# Nanobody variants against Arabidopsis IPSP

The target is the metal-independent phosphoserine phosphatase (IPSP) of Arabidopsis thaliana.

Target sequence: MGHEWIDAEREFKWSEDVKVESEVTEIVLVRHGETTWNAAGRIQGQIESDLNEVGLKQAVAIAERLGKEERPVAVYSSDLKRAKDTALMIAKTCFCPEVIEVPDLKERHVGSLQGLYWKEGAEKEPEAYSAFFSSQNDLEIPGGGESFDQLADRSMDALEQIAKKHKGERVIVVTHGGVLRAIYLRITQASSAGKLLNASVNVVHLRDQKWIIDSWSDVSHLSSVGFLQRGFDGDAKP

Starting nanobody: EVQLVESGGGVVQPGGSLRLSCAASGFTFSDYVLYWYRQAAGIERELIASIYRLGSTNYVDSVKGRFTISRDNSENTMYLQMNSLRAEDTGLYYCAKERFRVFSSSGHTTEYFDYWGQGTLVTVSS

Modelled complex:
């Protein structure tokens, strides 16, 4: 197959396909690996908690999966240690020598709920508990916590700024369940993002200034390692 | 090319007020999130307030209720209204338009992409 027609068609076709594909920015959003507080059912928010043994194995599994895919041009992370540790594992395997820290991708501040066990939230902090599950998007969680709108605005602005630096490229972003939920809801206008599992892979695309969910809550790489079935469940409505 | 110029600092008594300004140029002002940081002597810069493109604001607990961040996109200027000032508010105040840091698995820090002005000094003393 060496005649000019085939070569001309392939060049024209590939050139147009490359232009179209180069206009698509792909962002691979990852929820950090399991922490000791995740396993304990304890509310972290912006309180630091370390990856546990399972979480470290999850970080290896996601790094191996992403290392077999198209190489990203950069790895981004929230500034919380559990996200940075997951991102560093991915960066090593994907041959990205640096991780770019993005403070606006840190988990939602959940006010006076931070540090409580989920089971005790309604009893010990009924107003903060009610605010966390409220459908009122501008309601701040008592104790210095963020409203949904505050979380979602900073999450989407961070996503937009990353995409602006990487038009037509593929990047990986390690963040948190609350941030992922906010991104999903802002992109889709849905009422629920489902459960967001530790070390899940969630892919979004930006094309012609429009965000599209390509895939969401993918844990297929965790079959041998395992994961907490509860996941992040901020979608419960009163 | 990117320039951020802080102004409005000064000496004020506890309980007093100041309004800081951040004049910006070299980028499309309305497309960016803007931040105020402060730095006390011998301490790392602390983020104190953020203002997002769609109007949401965030504050650290120590300034919430006392400080108000705002922006005027037609003047390419961000403001920080500081009320009920306390001695612990003393420091150098900076504005910034990006909030990224770079680190590596080897521990080396590389190019830092935040843009800062020279800062404006706020002194709260009796």
């Amino acid at each position: 197959m060496g005649h000019e027609w085939i070569d001309a068609e392939r060049e024209f076709k590939w050139s147009e396909d490359v232009k179209v594909e180069s206009e698509v920015t792909e962002i691979v959003l990852v929820r950090h690996g399991e922490t000791t507080w995740n396993a304990a059912g304890r509310i972290q928010g912006q309180i630091e908690s370390d990856l546990n043994e399972v979480g470290l194995k999850q970080a290896v599994a996601i790094a191996e999966r992403l290392g077999k895919e198209e190489r990203p041009v950069a790895v981004y992370s929230s500034d919380l240690k559990r996200a940075k540790d997951t991102a560093l594992m991915i960066a090593k395997t994907c041959f990205c020598p640096e991780v770019i820290e993005v403070p606006d991708l840190k988990e939602r501040h959940v006010g006076s709920l931070q540090g409580l066990y989920w089971k005790e939230g309604a009893e010990k902090e009924p107003e903060a508990y009610s605010a966390f599950f409220s459908s009122q998007n501008d309601l701040e969680i008592p104790g210095g916590g963020e409203s949904f709108d505050q979380l979602a605005d900073r999450s989407m602005d961070a996503l937009e700024q990353i995409a602006k630096k990487h038009k037509g490229e593929r990047v990986i972003v390690v963040t948190h369940g609350g941030v992922l939920r906010a991104i999903y809801l802002r992109i889709t206008q849905a009422s629920s993002a489902g459960k967001l599992l530790n070390a899940s892979v969630n892919v979004v695309h930006l094309r012609d200034q429009k965000w599209i969910i390509d895939s969401w809550s993918d844990v297929s790489h965790l079959s041998s390692v395992g994961f907490l079935q509860r996941g992040f469940d901020g979608d419960a409505k009163p | 090319e990117v320039q951020l110029v802080e102004s409005g600092g000064g000496v004020v008594q506890p309980g007093g007020s100041l309004r800081l300004s951040c004049a910006a140029s070299g980028f499309t002002f309305s497309d960016y999130v803007l931040y105020w940081y402060r730095q006390a002597a011998g301490i790392e810069r602390e983020l104190i307030a953020s203002i997002y493109r769609l109007g949401s604001t965030n504050y650290v607990d120590s300034v919430k209720g006392r400080f108000t961040i705002s922006r005027d996109n037609s003047e390419n200027t961000m403001y920080l209204q500081m009320n009920s000032l306390r001695a612990e508010d003393t420091g150098l105040y900076y504005c910034a338009k990006e909030r990224f840091r770079v680190f590596s698995s080897s521990g080396h820090t590389t190019e830092y992409f935040d843009y800062w002005g020279q800062g404006t000094l706020v002194t709260v003393s009796s």

Every structure and effect described here is computed, and none has been confirmed by experiment.

## The CDR3 tip and its supporting loops

Tyr35Asn, Arg101His and Phe103Trp in the binder are predicted to weaken binding greatly relative to the starting sequence, which remains the template (the best design so far). In the template, CDR1's Tyr35 hydrogen-bonds to target Asp104, while CDR3's Arg101 and Phe103 pair backbones with target Glu101 and Val99, and Arg101 adds a salt bridge to Glu101. The variant has no reliable pose, and the three substitutions cannot be judged separately.

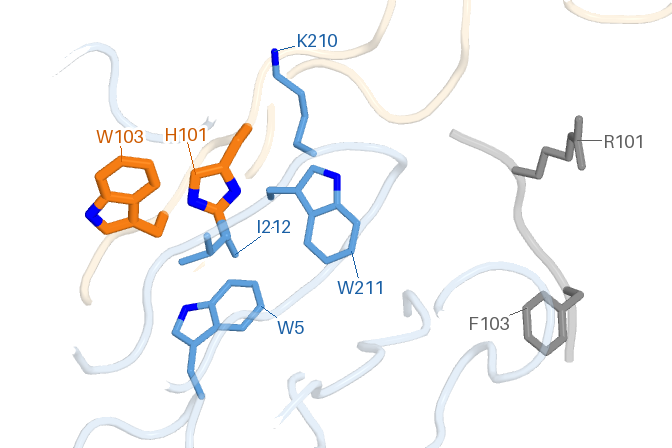
Arg101His and Phe103Trp, with the old binder overlaid on the new pose, old side chains in gray, new ones in orange, and target Trp5, Lys210, Trp211 and Ile212 in blue. Here and below, any dashes link polar atoms that lie close in one sampled model; the text counts only contacts that most of the models share.

The Asn58Leu/Phe103Arg variant is modelled as a far worse binder than the template. Asn58 in CDR2 normally hydrogen-bonds to target Glu146, and Phe103 rests against target Lys84, Leu88, Val99 and Glu101. Leucine cannot make that bond, and arginine probably suits a largely nonpolar patch beside a lysine poorly, though the new placement is too uncertain to confirm either idea.

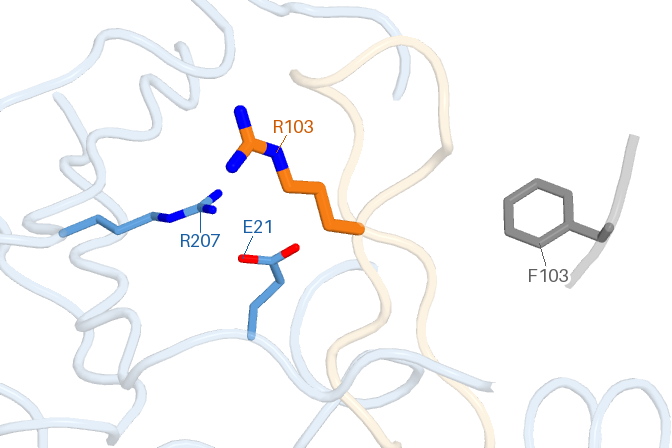
Phe103Arg near target Glu21 and Arg207, with the old binder overlaid on the new pose.

With Leu54Gly, Phe103Tyr and Ser104Asp on the binder, predicted binding goes up, and this design becomes the template. Tyr103 keeps the phenylalanine's contacts, while positions 54 (CDR2) and 104 (CDR3) only graze the target before and after. Elsewhere, binder Tyr32 now meets target Lys164, and binder Asp114 forms a salt bridge with target Lys165. The gain may reflect a small overall adjustment, and no single substitution can take the credit.

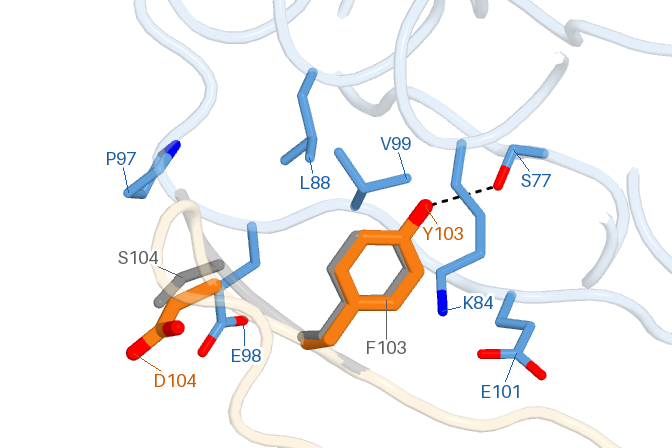
Phe103Tyr and Ser104Asp beside target Lys84, Leu88, Pro97 and Val99.

## Polar positions in CDR2 and CDR3

Asn58Asp and Asp104Ser in the binder are expected to weaken binding sharply. In this template, Asn58 lies loosely against target Glu146, Gln150 and Arg154, and binder Asp104 skims target Leu88 and Pro97. An aspartate at 58 might be repelled by Glu146, but there is no trustworthy pose to check.

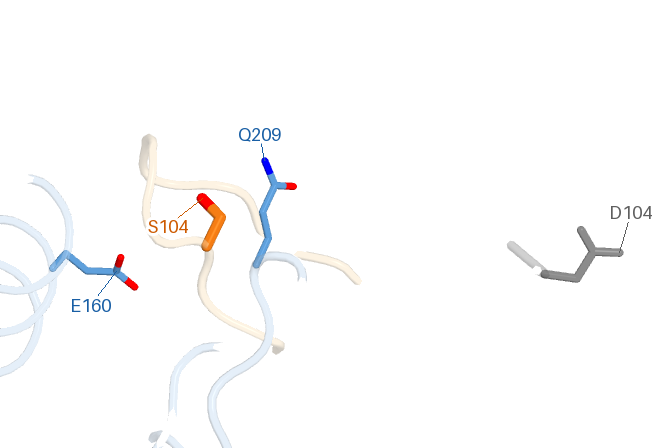
Asp104Ser near target Glu160 and Gln209, with the old binder overlaid on the new pose.

The Arg99Trp/Asp104Ser variant is predicted to be a much poorer binder than the template. CDR3's Arg99 leans on target Pro103 and forms a salt bridge with the target's own Asp104. Tryptophan removes the charge and adds a rigid ring, which could explain why this design finds no convincing placement.

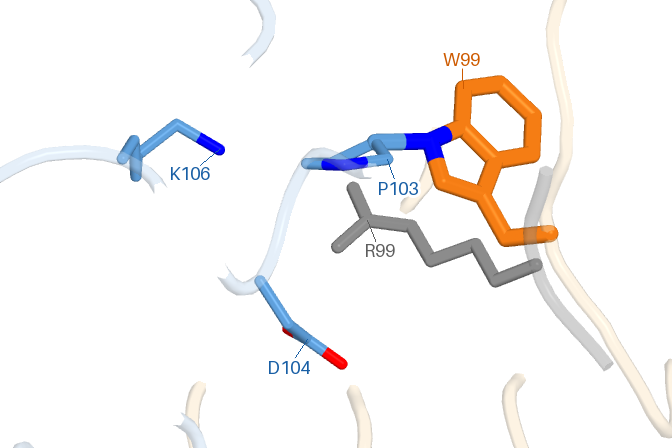
Arg99Trp beside target Pro103, Asp104 and Lys106.

With Glu98Pro and Asp104Ser on the binder, computed binding falls far below the template's. Binder Glu98, also in CDR3, ordinarily forms a salt bridge with target Lys165. Proline cannot do so and may distort the loop too, although the resulting pose is unreliable.

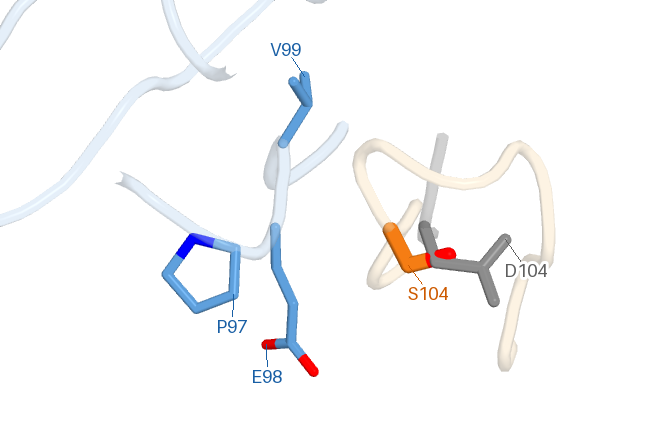
Asp104Ser beside target Pro97, Glu98 and Val99.

Glu98Phe and Asp104Ser in the binder are predicted to weaken binding severely, again without a dependable pose. Phenylalanine gives up the same bridge to target Lys165 without proline's backbone restriction, suggesting that the charge matters. However, all four designs in this section share Asp104Ser, so it could contribute to every loss despite that position's light contact.

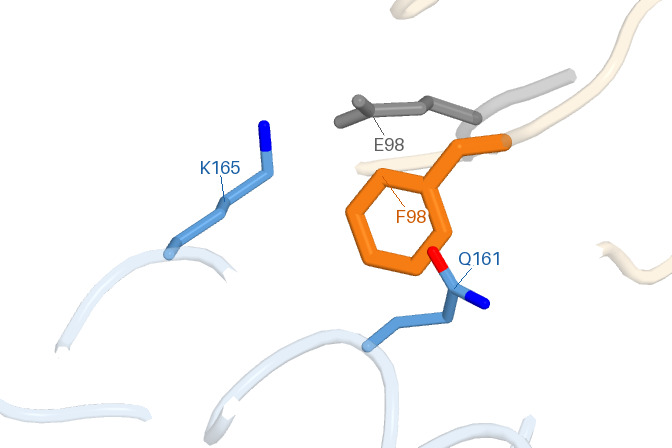
Glu98Phe beside target Gln161 and Lys165.

## The helix around target Asp157

The Val33Ala variant is modelled as a far better binder than the template and replaces it. This CDR1 position touches target Asp157 with either side chain, and the bridge from binder Asp114 to target Lys165 disappears, so the contacts do not explain the gain. Possibly a methyl group fits against the helix more easily than branched valine does.

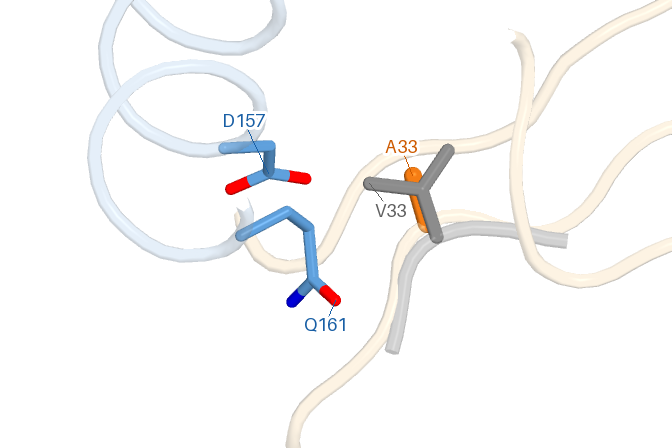
Val33Ala beside target Asp157 and Gln161.

With Arg53Lys on the binder, predicted binding goes down. Arg53 in CDR2 lies against target Asp157 and Glu160, holding Asp157 through both a backbone hydrogen bond and a salt bridge. Lysine keeps the hydrogen bond and the packing against Asp157, but moves its salt bridge to Glu160. New contacts elsewhere, including the restored Asp114 bridge, do not compensate, which suggests that arginine's broad charged group suits Asp157 better.

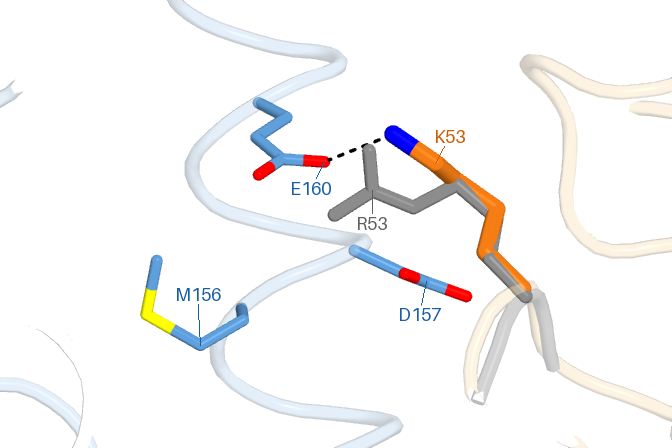
Arg53Lys beside target Met156, Asp157 and Glu160.

## The pocket between strand and helix

Phe100Tyr in the binder is expected to weaken binding slightly. CDR3's Phe100 contacts target Ile100, Val102 and Lys165, whereas tyrosine retains only Ile100, although the Asp114 bridge returns. The added hydroxyl probably sits awkwardly in this mostly nonpolar pocket.

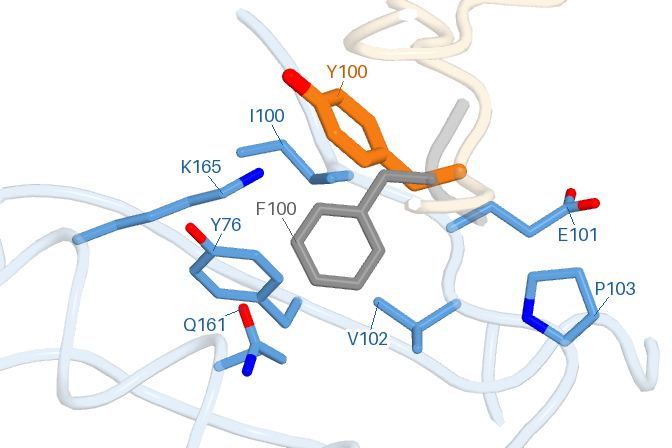
Phe100Tyr among target Tyr76, Ile100, Val102 and Lys165.

The Phe100Trp variant is predicted to be a better binder and becomes the template. Tryptophan keeps the phenylalanine's partners and also reaches target Tyr76, Gln161 and Ile162, while binder Tyr103 gains a hydrogen bond to the backbone of target Lys84. Taken with the tyrosine result, this implies that the pocket rewards more ring surface rather than a polar tip.

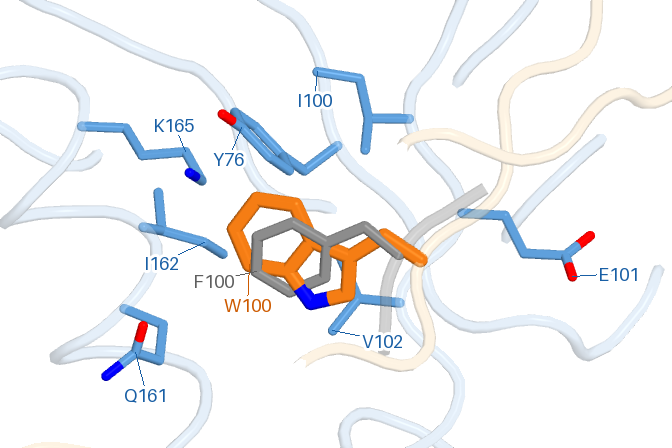
Phe100Trp among target Tyr76, Ile100, Val102, Gln161, Ile162 and Lys165.

## Hydrogen bonds and charges across the loops

With Tyr52Lys, Asn58Leu and Tyr103Phe on the binder, computed binding drops steeply. In the template, CDR2's Tyr52 hydrogen-bonds to target Asp104 and lies across target Asp153, Arg154 and Asp157. Binder Asn58 bonds to target Glu146 and Gln150, and Tyr103 to target Ser77 and Lys84. The substitutions remove both hydroxyls, an amide and a ring, but with no credible pose the loss cannot be apportioned.

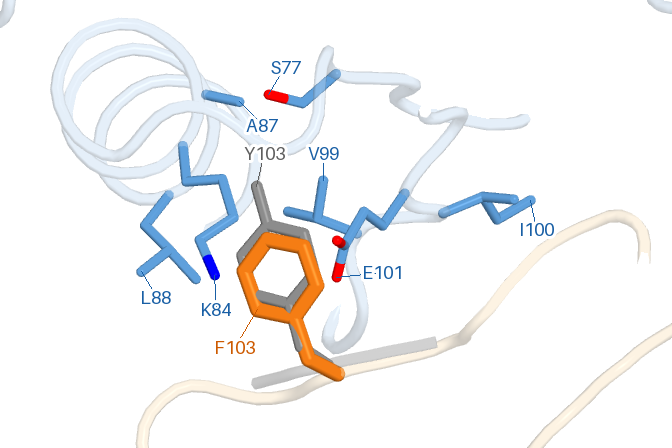
Tyr103Phe among target Ser77, Lys84, Leu88, Val99 and Glu101.

Thr57Tyr, Arg99Glu and Asp104Tyr in the binder are predicted to weaken binding greatly. CDR2's position 57 keeps its backbone bond to target Gln150, and Tyr104 gains contacts with target Leu88, Lys92 and Val99. Glu99 bonds to the backbone of target Asp104, but turns the former salt bridge into a meeting of negative charges. That repulsion is a plausible cause, though other contacts also vanish, including the bridge from binder Asp31 to target Lys164.

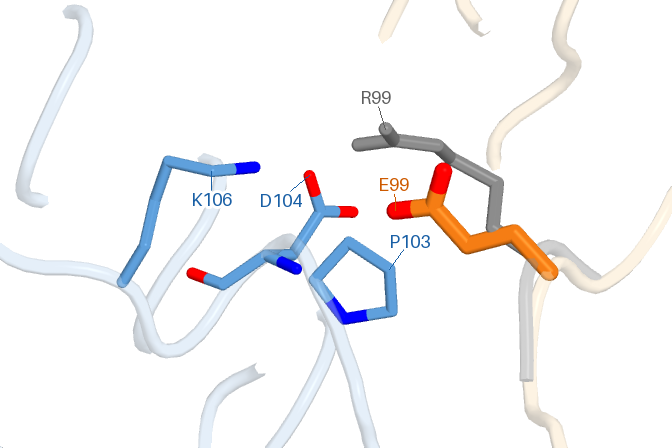
Arg99Glu beside target Pro103, Asp104 and Lys106.

The Asp31Ser variant is modelled as a far worse binder than the template and cannot be placed with confidence. Asp31 in CDR1 makes a backbone hydrogen bond to target Gln161 and a salt bridge with target Lys164. Serine could in principle keep the backbone bond, so the missing charge is the likelier explanation.

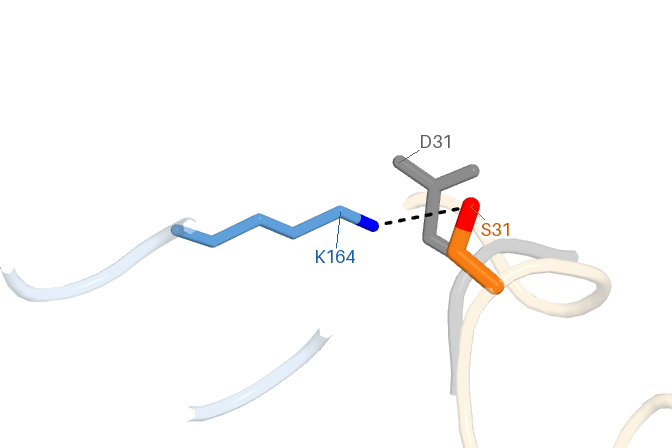
Asp31Ser beside target Lys164.

## The whole interface

The best design overall carries Val33Ala, Leu54Gly, Phe100Trp, Phe103Tyr and Ser104Asp. Its interface is confidently modelled, and its predicted binding is far better than that of the starting nanobody.

Final sequence: EVQLVESGGGVVQPGGSLRLSCAASGFTFSDYALYWYRQAAGIERELIASIYRGGSTNYVDSVKGRFTISRDNSENTMYLQMNSLRAEDTGLYYCAKERWRVYDSSGHTTEYFDYWGQGTLVTVSS

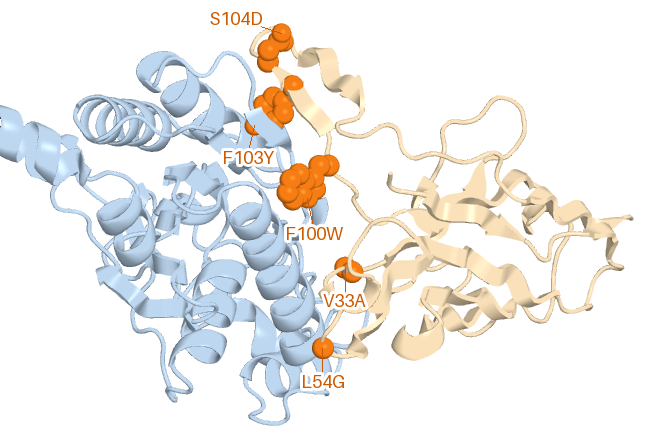
The final complex, with the target in pale blue, the binder in pale orange and side chains that differ from the start as orange spheres.

The predictions favor a small side chain at binder position 33, tryptophan at 100, arginine at 53 facing target Asp157, and aspartate at 31 facing target Lys164. Each of these preferences rests on a substitution tested alone.

Less directly, they favor keeping binder Glu98 and Arg99 opposite target Lys165 and Asp104, hydrogen-bonding side chains at Tyr35, Tyr52 and Asn58, and Arg101 and Tyr103 along the target strand. Aspartate at binder 104 is also worth retaining, although its role is unclear.

They disfavor lysine at 53, tyrosine at 100 (mildly), and designs that neutralize or reverse the charges at 31, 98 or 99.